The surface that this nanobody covers on the small subunit of a bacterial nitrite reductase (NADH) is built mostly from loops, with a few strand residues among them. It offers exposed backbone, nonpolar side chains and charges of both signs.

The target sequence is: MPARLVRIARLDQLAAGRGVAFAVAGDAIALFRVDGQTFAIADACARCGTSLARGTLRGANVACSGCDWEYDVRTGAVSGVPALRIDTFEVTVVDSVVMLAVEPGWPPNA

The starting nanobody (VHH) is: EVQLLESGGGLVQAGDSLRLSCAASGRTFSINAMGWFRQAPGKEREFVAAIRLSNGRTYYADSVKGRFTISRDNAKNTVYLQMNSLKPEDTAIYYCAALTLNLSLRNTPPELYDYWGQGTQVTVSS

Predicted starting complex, target first:
């Protein structure tokens, strides 16, 4: 099935230096704005499960508030260990609304 | 420690279906995802499908999309691989694997999976 776009946030809801977490189709997703671009990654730290949206963002790197792992929000890669990656999600901004691409393979409604 | 036990392999003809099962036992609370890999003679082990146990999100290799379906029964700590429209090219040993880190299932190479089953042979004759 083709991917569809889901409206998830308005652009003005994103503050510089802070993430916003939301749930869609059974995924917890953290949204970040870096250098005028919007990125989406899995919200749960791969190591400890703590919300990355609550972490400290420095440039494009967010530090998990529950452990010492850091992530590049553009790629989902753990800093210094590029083979360890969390999910990333494609987002697009249309008329100041952040849209998430929901691909085939996302959990069904049941 | 986690143990994985595959079942359901066998010999079938092209176009047939098979359903593989993988039951996890032991410290199963530590598992975040389970999946299937396969290895044909003379080839490297390749990703087939994976499922995130917490939310049921699934991922498939391009070669099996539309033909294979991975599913879960969390109450039984079991995942299934329904294989439809089987081709001779699907002939391989199929391995169940489990991942303890909450990593992307799209990008995680087999070396990062923590637990492996012994494998089950699937043979598809023309």
């Amino acid at each position: 099935m083709p991917a569809r776009l889901v409206r998830i946030a308005r652009l003005d809801q994103l503050a510089a230096g802070r993430g916003v977490a939301f749930a869609v189709a059974g995924d917890a997703i953290a949204l970040f704005r870096v250098d005028g671009q919007t990125f989406a990654i899995a919200d749960a730290c791969a190591r400890c499960g703590t919300s990355l949206a609550r972490g400290t963002l420095r440039g494009a790197n967010v530090a998990c508030s529950g452990c010492d792992w850091e992530y590049d929000v553009r790629t989902g890669a753990v800093s210094g260990v590029p083979a360890l990656r969390i999910d990333t999600f494609e987002v697009t901004v249309v008329d100041s609304v952040v849209m998430l691409a929901v691909e085939p393979g996302w959990p069904p409604n049941a | 420690e986690v143990q994985l036990l595959e079942s359901g392999g066998g010999l079938v003809q092209a176009g047939d279906s098979l359903r593989l099962s993988c039951a996890a036992s032991g410290r199963t609370f530590s598992i975040n995802a389970m999946g299937w890999f396969r290895q044909a003679p003379g080839k490297e082990r390749e990703f087939v499908a994976a499922i995130r146990l917490s939310n049921g999100r699934t991922y498939y290799a391009d070669s099996v999309k539309g033909r294979f379906t991975i599913s879960r029964d969390n109450a039984k700590n079991t995942v299934y691989l329904q294989m439809n429209s089987l081709k001779p090219e699907d002939t391989a040993i199929y391995y169940c694997a489990a991942l303890t880190l909450n990593l992307s299932l799209r990008n995680t190479p087999p070396e990062l999976y923590d637990y492996w089953g012994q494998g089950t042979q699937v043979t598809v004759s023309s």

All structures and outcomes described here are predictions from a computer model, and no binding has been measured. Numbering is sequential along each chain and follows no antibody scheme.

At the outset, the binder's CDR3 forms backbone hydrogen bonds from Asn102 to target Ala46 and from Ser104 to target Arg85, and Ser104 also hydrogen-bonds to target Asp87. Binder Leu101 rests on target Trp69, binder Leu103 and Leu112 lie against target Leu84, and binder Arg106 pairs with target Glu103. From CDR2, Arg52 and Tyr59 engage target Asp87, while Asn55 and Arg57 engage target Asp27. Each variant carries substitutions in the binder and is compared with the baseline, the best design up to that point.

The variant combining p.Asn102Tyr and p.Pro109Glu in CDR3 is expected to be a much weaker binder. Tyrosine keeps the backbone bond to target Ala46 and spreads onto Ala44, Cys45 and Gly49, but the nanobody shifts and its Leu101 leaves target Trp69. Position 109 has no steady contact either way. The ring may gain its contacts at the expense of the overall fit.

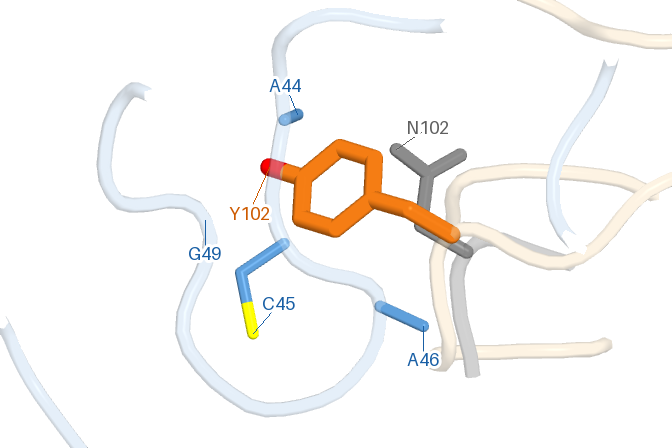
The p.Asn102Tyr substitution beside target Ala44, Cys45, Ala46 and Gly49, with the old side chain gray, the new one orange and target residues blue. Dashes in these pictures mark polar contacts in a single prediction; the discussion ignores those that don't recur across predictions.

With p.Leu105Phe and p.Asn107Gln in CDR3, the nanobody is expected to be a stronger binder, and this variant becomes the baseline. Phenylalanine only grazes target Asp87, as leucine did. Glutamine, one methylene longer than asparagine, now packs against target Arg85. That reach is a plausible source of the gain, though neither substitution is tried alone.

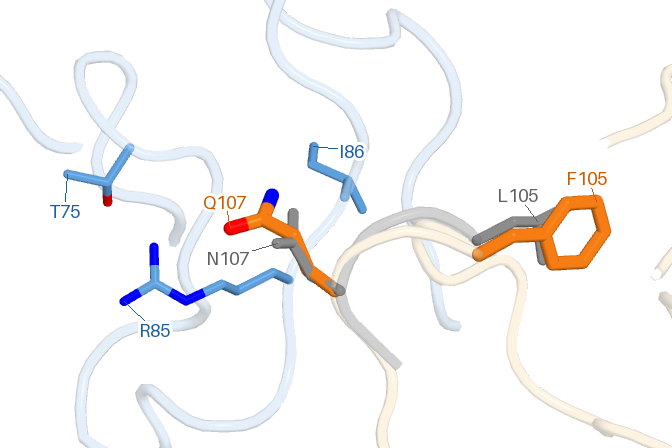
The p.Asn107Gln and p.Leu105Phe substitutions near target Thr75, Arg85 and Ile86.

On its own, p.Arg106Asn is expected to give a much weaker binder. In this baseline the arginine merely brushes target Thr88; asparagine has no steady contact, and the pose moves. So faint a contact hardly explains the loss, which may involve arginine's positive charge or its influence on the shape of CDR3.

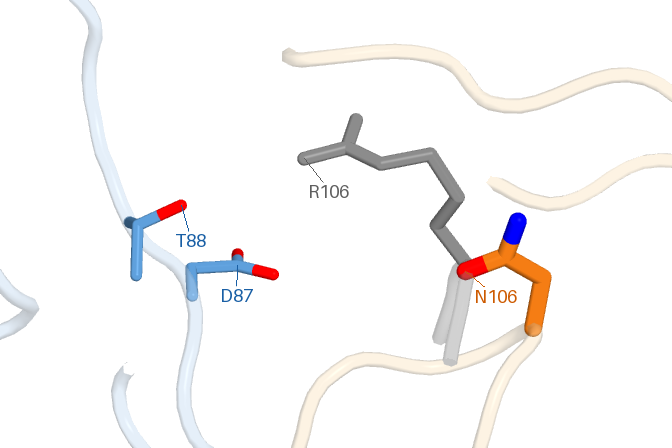
The p.Arg106Asn substitution near target Asp87 and Thr88.

Pairing p.Leu101Val with p.Leu112Ile is expected to produce a much weaker binder, for which no reliable pose emerges. In the baseline, Leu101 lies on target Arg47 and Trp69, and Leu112 on target Ala83 and Leu84. Both replacements remain nonpolar but branch closer to the backbone, and valine is shorter, suggesting that shape matters at one or both sites.

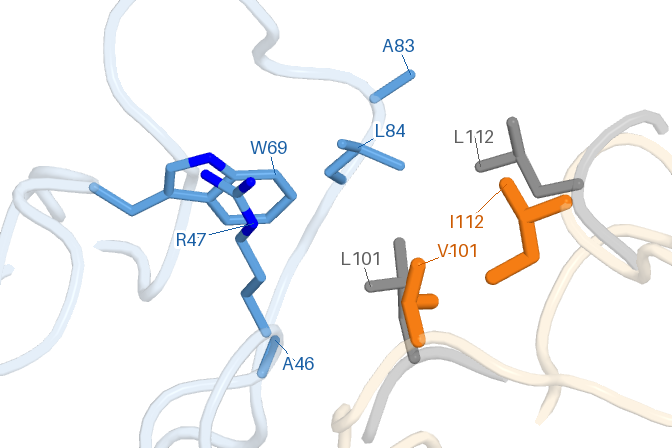
The p.Leu101Val and p.Leu112Ile substitutions overlaid on the earlier pose, with target Arg47, Trp69, Ala83 and Leu84.

A much weaker binder is also expected from p.Leu103Tyr with p.Ser104Arg. Leu103 normally covers target Leu84, while Ser104 bonds to the backbone of target Arg85, nestles against Ile86 and Asp87, and hydrogen-bonds to the latter. The variant cannot be placed with confidence. Arginine might complement the aspartate's charge, but there may be too little room for the larger pair.

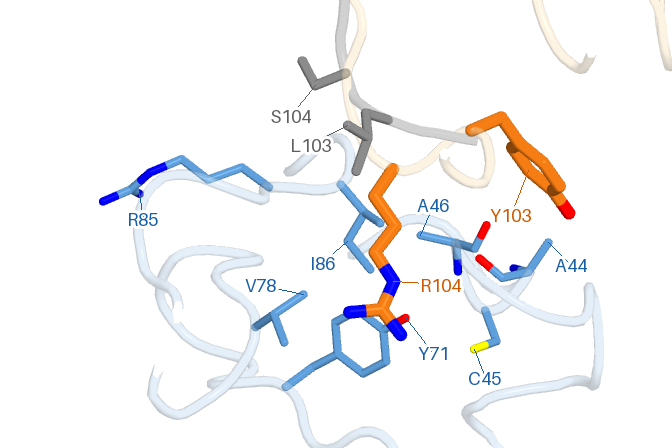
The p.Ser104Arg and p.Leu103Tyr substitutions overlaid on the earlier pose, with target Ala46, Tyr71, Val78, Arg85 and Ile86.

The single CDR3 substitution p.Thr108Trp is expected to make a much weaker binder. Threonine only skims target Arg85, yet tryptophan leaves the binding arrangement uncertain. The contacts offer little explanation; the large indole may crowd the interface or disturb the loop.

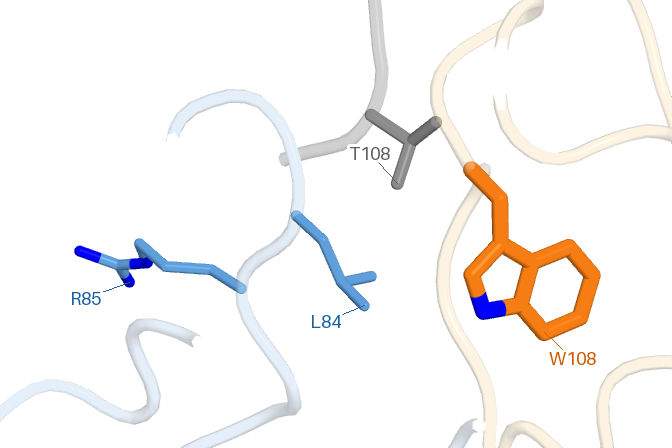
The p.Thr108Trp substitution beside target Leu84 and Arg85.

When p.Asn102His accompanies p.Ser104Leu, the variant is expected to be a much weaker binder. The original residues hold CDR3 to the target backbone at Ala46 and Arg85, and no dependable pose survives their replacement. Leucine lacks a hydroxyl to offer target Asp87 and histidine adds a rigid ring, so either could be responsible.

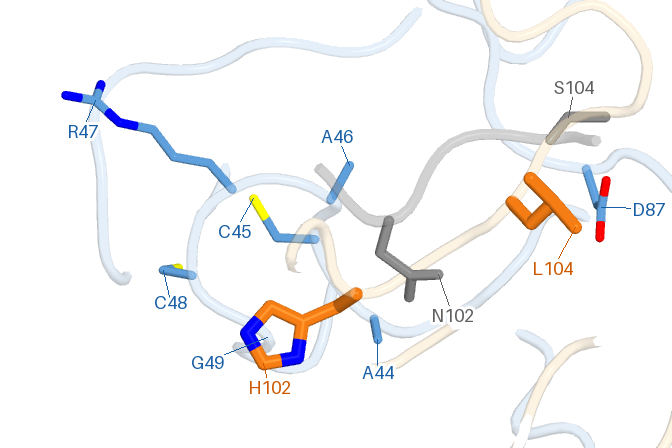
The p.Asn102His and p.Ser104Leu substitutions with target Ala44 through Gly49 and Asp87.

Together, p.Arg106Phe and p.Gln107Ser are expected to yield a much weaker binder. Arg106 lightly touches target Thr88 and Gln107 leans on target Arg85, whereas the variant finds no settled position. The pair removes a positive charge and probably leaves position 107 too short to pack.

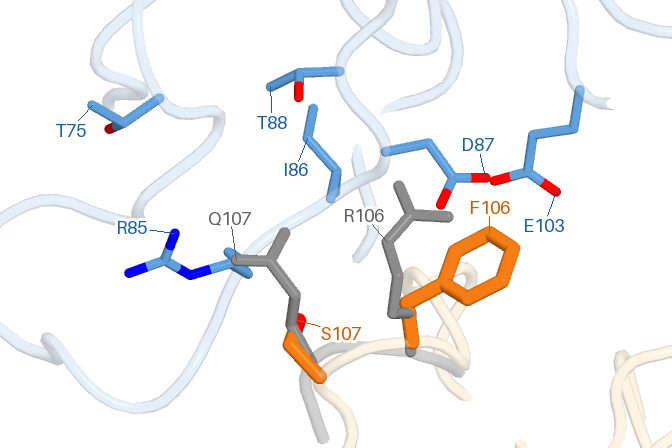
The p.Gln107Ser and p.Arg106Phe substitutions near target Arg85, Asp87, Thr88 and Glu103.

The combination of p.Ser104Tyr and p.Thr108Lys is expected to be a much weaker binder, with an unresolved pose. Tyrosine retains a hydroxyl but holds it far from where serine meets target Asp87. Lysine, replacing a threonine that grazes target Arg85, could add repulsion between like charges.

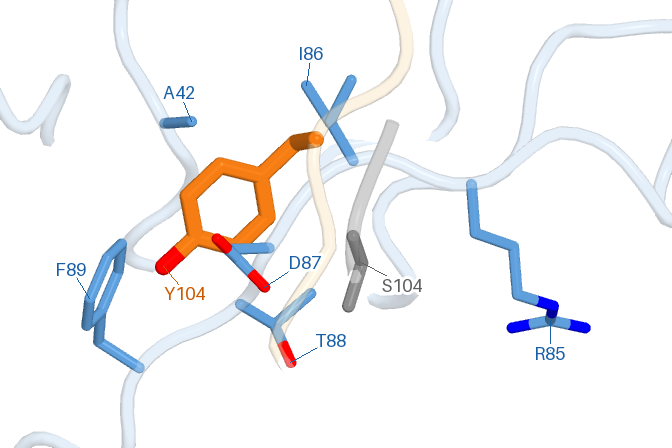
The p.Ser104Tyr substitution overlaid on the earlier pose, with target Arg85 through Phe89.

Introducing p.Phe105Arg with p.Arg106Tyr is expected to leave a much weaker binder. The outgoing residues make only glancing contact with target Asp87 and Thr88, which does not explain why the model can no longer place the variant reliably. Moving the arginine one position along evidently fails to compensate in this pairing.

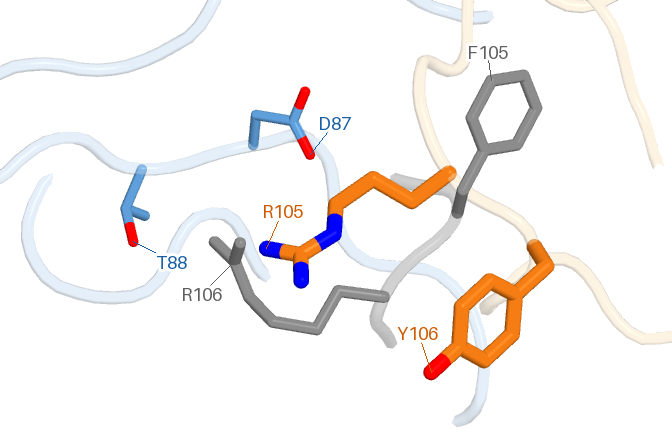
The p.Phe105Arg and p.Arg106Tyr substitutions near target Asp87 and Thr88.

Alone, p.Asn102Ser is expected to result in a much weaker binder, again without a trustworthy pose. Asparagine both packs against target Ala46 and bonds to its backbone. Serine could in principle make the same backbone bond, so its smaller side chain may give too little support.

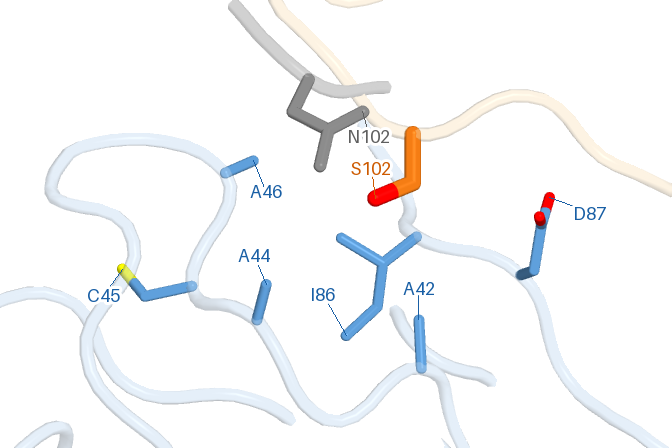
The p.Asn102Ser substitution with target Ala44, Cys45, Ala46 and Asp87.

A variant bearing p.Leu101Tyr and p.Leu112Phe is expected to be a much weaker binder. The rings still meet target Trp69 and Leu84, respectively, but lose the leucines' contacts with target Arg47 and Ala83. The nanobody shifts, and although it gains hydrogen bonds from CDR2, its Asn102 stops packing on target Ala46. Flat rings seem to fit less well than the leucine pair.

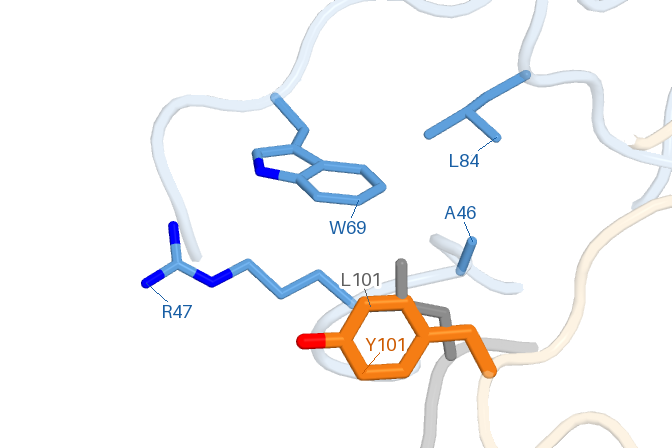
The p.Leu101Tyr substitution with target Ala46, Arg47, Trp69 and Leu84.

With p.Ser104Thr as its only change, the nanobody is expected to be a much weaker binder. Serine's contacts with target Arg85, Ile86 and Asp87 give way to an uncertain pose. Threonine keeps the hydroxyl and adds just a methyl group, which implies very tight limits on space or backbone geometry here.

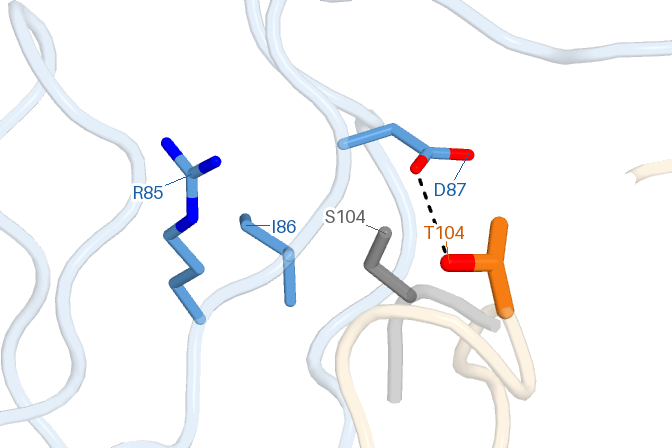
The p.Ser104Thr substitution beside target Arg85, Ile86 and Asp87.

In CDR1, p.Asn32Lys is expected to make a stronger binder and is carried into the baseline. Neither residue has steady contact with the target, so the interface does not account for the gain. An indirect effect on loop conformation or overall charge is possible.

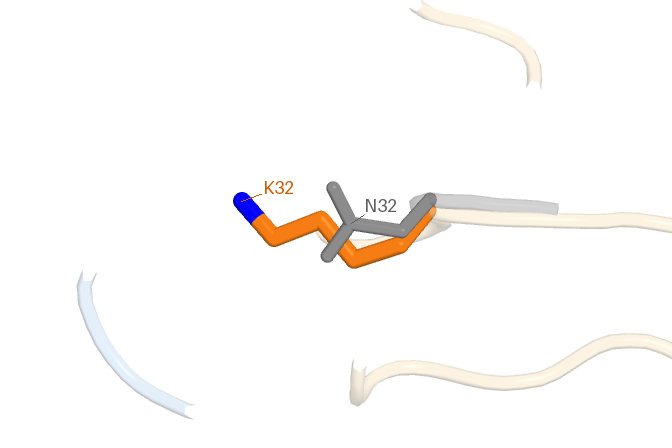
The p.Asn32Lys substitution, with no target residue close enough to be drawn.

Combining p.Arg57Ile in CDR2 with p.Ser104Asp is expected to give a much weaker binder that has no well-defined pose. Arg57 forms a salt bridge with target Asp27, bonds to the backbone of target Ala25 and lies on target Pro107 and Pro108. Isoleucine cannot supply those polar interactions, and the new aspartate would face the like charge of target Asp87.

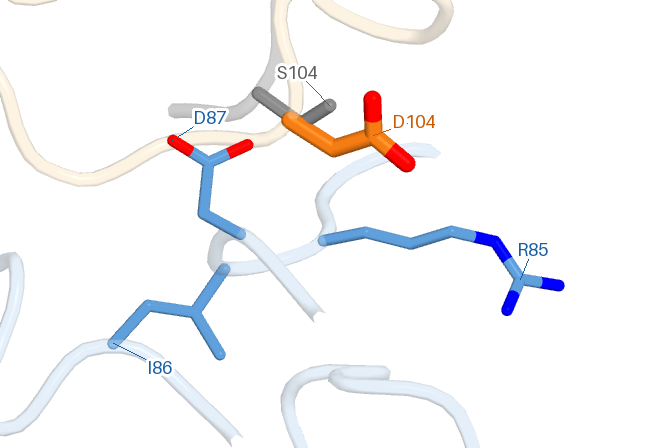
The p.Ser104Asp substitution beside target Arg85, Ile86 and Asp87.

From p.Leu101Trp and p.Ser104Asn, a much weaker binder is expected. The model cannot confidently locate this variant on the target. Tryptophan may be too broad for leucine's place against target Arg47 and Trp69, while asparagine, though able to hydrogen-bond, is bulkier than the serine beside target Asp87.

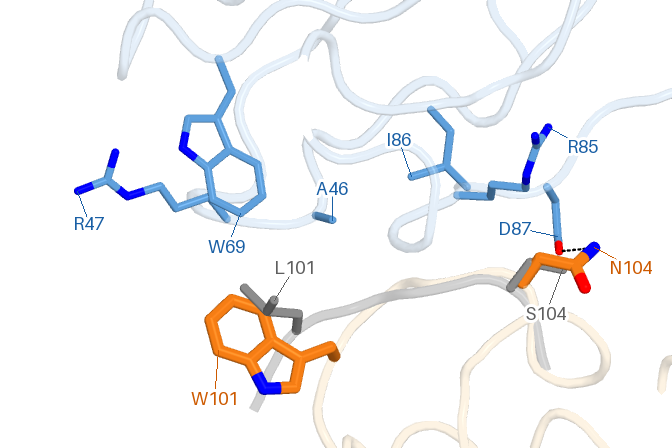
The p.Ser104Asn and p.Leu101Trp substitutions with target Arg47, Trp69, Arg85 and Asp87.

The variant joining p.Ser104Arg to p.Leu112Phe is expected to be a much weaker binder. It replaces the serine at target Asp87 and the leucine on target Ala83 and Leu84, and no clear pose remains. Each substitution has already appeared with another partner in a similarly poor prediction, casting doubt on both without separating them.

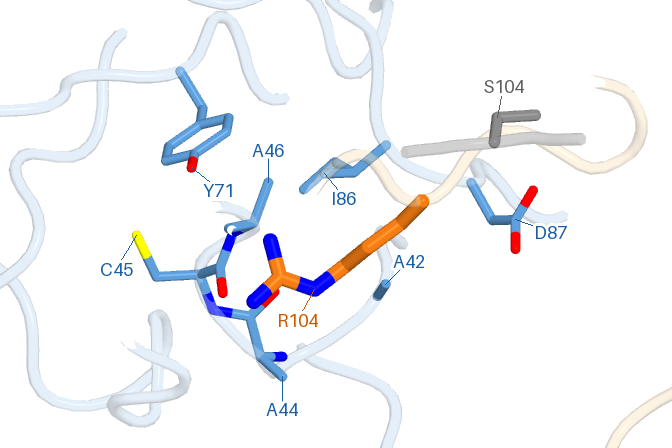
The p.Ser104Arg substitution overlaid on the earlier pose, with target Ala46, Tyr71, Ile86 and Asp87.

Making p.Thr58Asn in CDR2 together with p.Asn102Ile is expected to produce a stronger binder, which becomes the baseline. Position 58 gives up a faint contact with target Pro108. Isoleucine preserves the backbone bond to target Ala46 and restores packing there that asparagine lacked in the preceding baseline. Binder Leu101 also reaches target Leu84, while binder Arg52 loses its salt bridge to target Asp87. Better nonpolar packing may outweigh that loss, though the two substitutions share the credit.

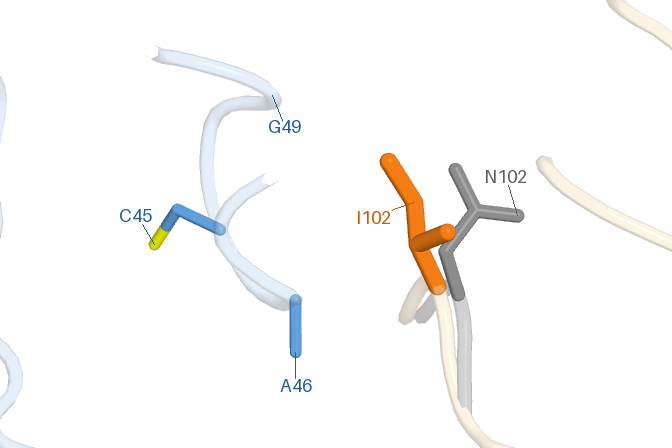
The p.Asn102Ile substitution beside target Cys45, Ala46 and Gly49.

The reversion p.Asn58Thr, coupled with p.Ile102Tyr, is expected to be a much weaker binder. Threonine brushes target Pro108 and Asn109, and tyrosine keeps the contacts with target Ala46 while extending to Gly49. The salt bridge from binder Arg52 returns, but binder Leu101 leaves target Leu84. Both variants with Tyr102 thus lose some packing at Leu101, hinting that the ring unsettles its neighbor.

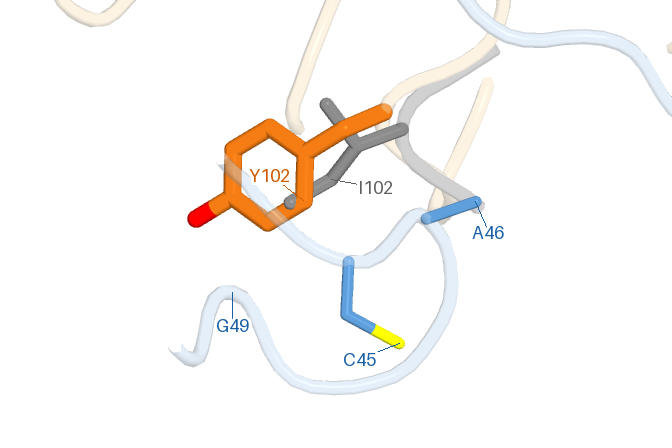
The p.Ile102Tyr substitution beside target Cys45, Ala46 and Gly49.

The best design overall carries p.Asn32Lys, p.Thr58Asn, p.Asn102Ile, p.Leu105Phe and p.Asn107Gln. It is expected to be a much stronger binder than the starting nanobody, and its interface is predicted with confidence.

Its sequence is: EVQLLESGGGLVQAGDSLRLSCAASGRTFSIKAMGWFRQAPGKEREFVAAIRLSNGRNYYADSVKGRFTISRDNAKNTVYLQMNSLKPEDTAIYYCAALTLILSFRQTPPELYDYWGQGTQVTVSS

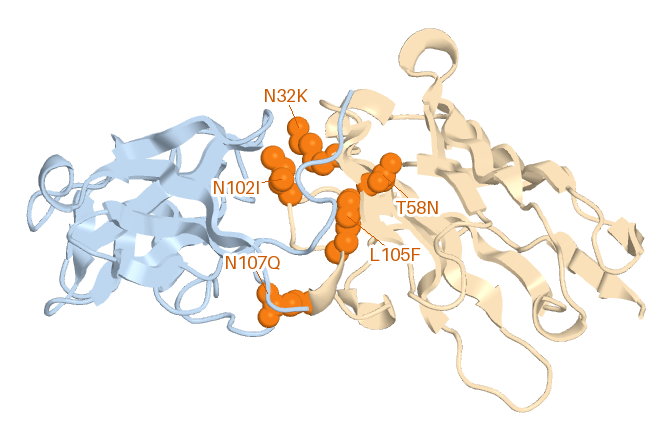
The final complex, with the target pale blue, the binder pale orange and the side chains that differ from the start shown as orange spheres.

For this target, the predictions favor a CDR3 that bonds to the backbone of target Ala46 and Arg85, from binder positions 102 and 104, and surrounds those bonds with medium-sized aliphatic side chains. Binder Leu101 covers target Ala46, Arg47, Trp69 and Leu84, Ile102 packs on Ala46, and Leu103 and Leu112 meet Leu84. Position 104 calls for serine, small and able to hydrogen-bond to target Asp87. Binder Gln107 reaches target Arg85, and Arg57 supplies a positive charge for target Asp27. Lys32, Asn58 and Phe105 belong to the favored design without a clear role in contact.

The predictions argue against enlarging Ser104, even to threonine, against serine or a ring at 102, and against tryptophan at 108. They also favor keeping Arg106 despite its slight contact, and keeping the three leucines, although those are changed only in combinations. On this surface, an added contact or salt bridge appears to be worth less than preserving the close fit of CDR3.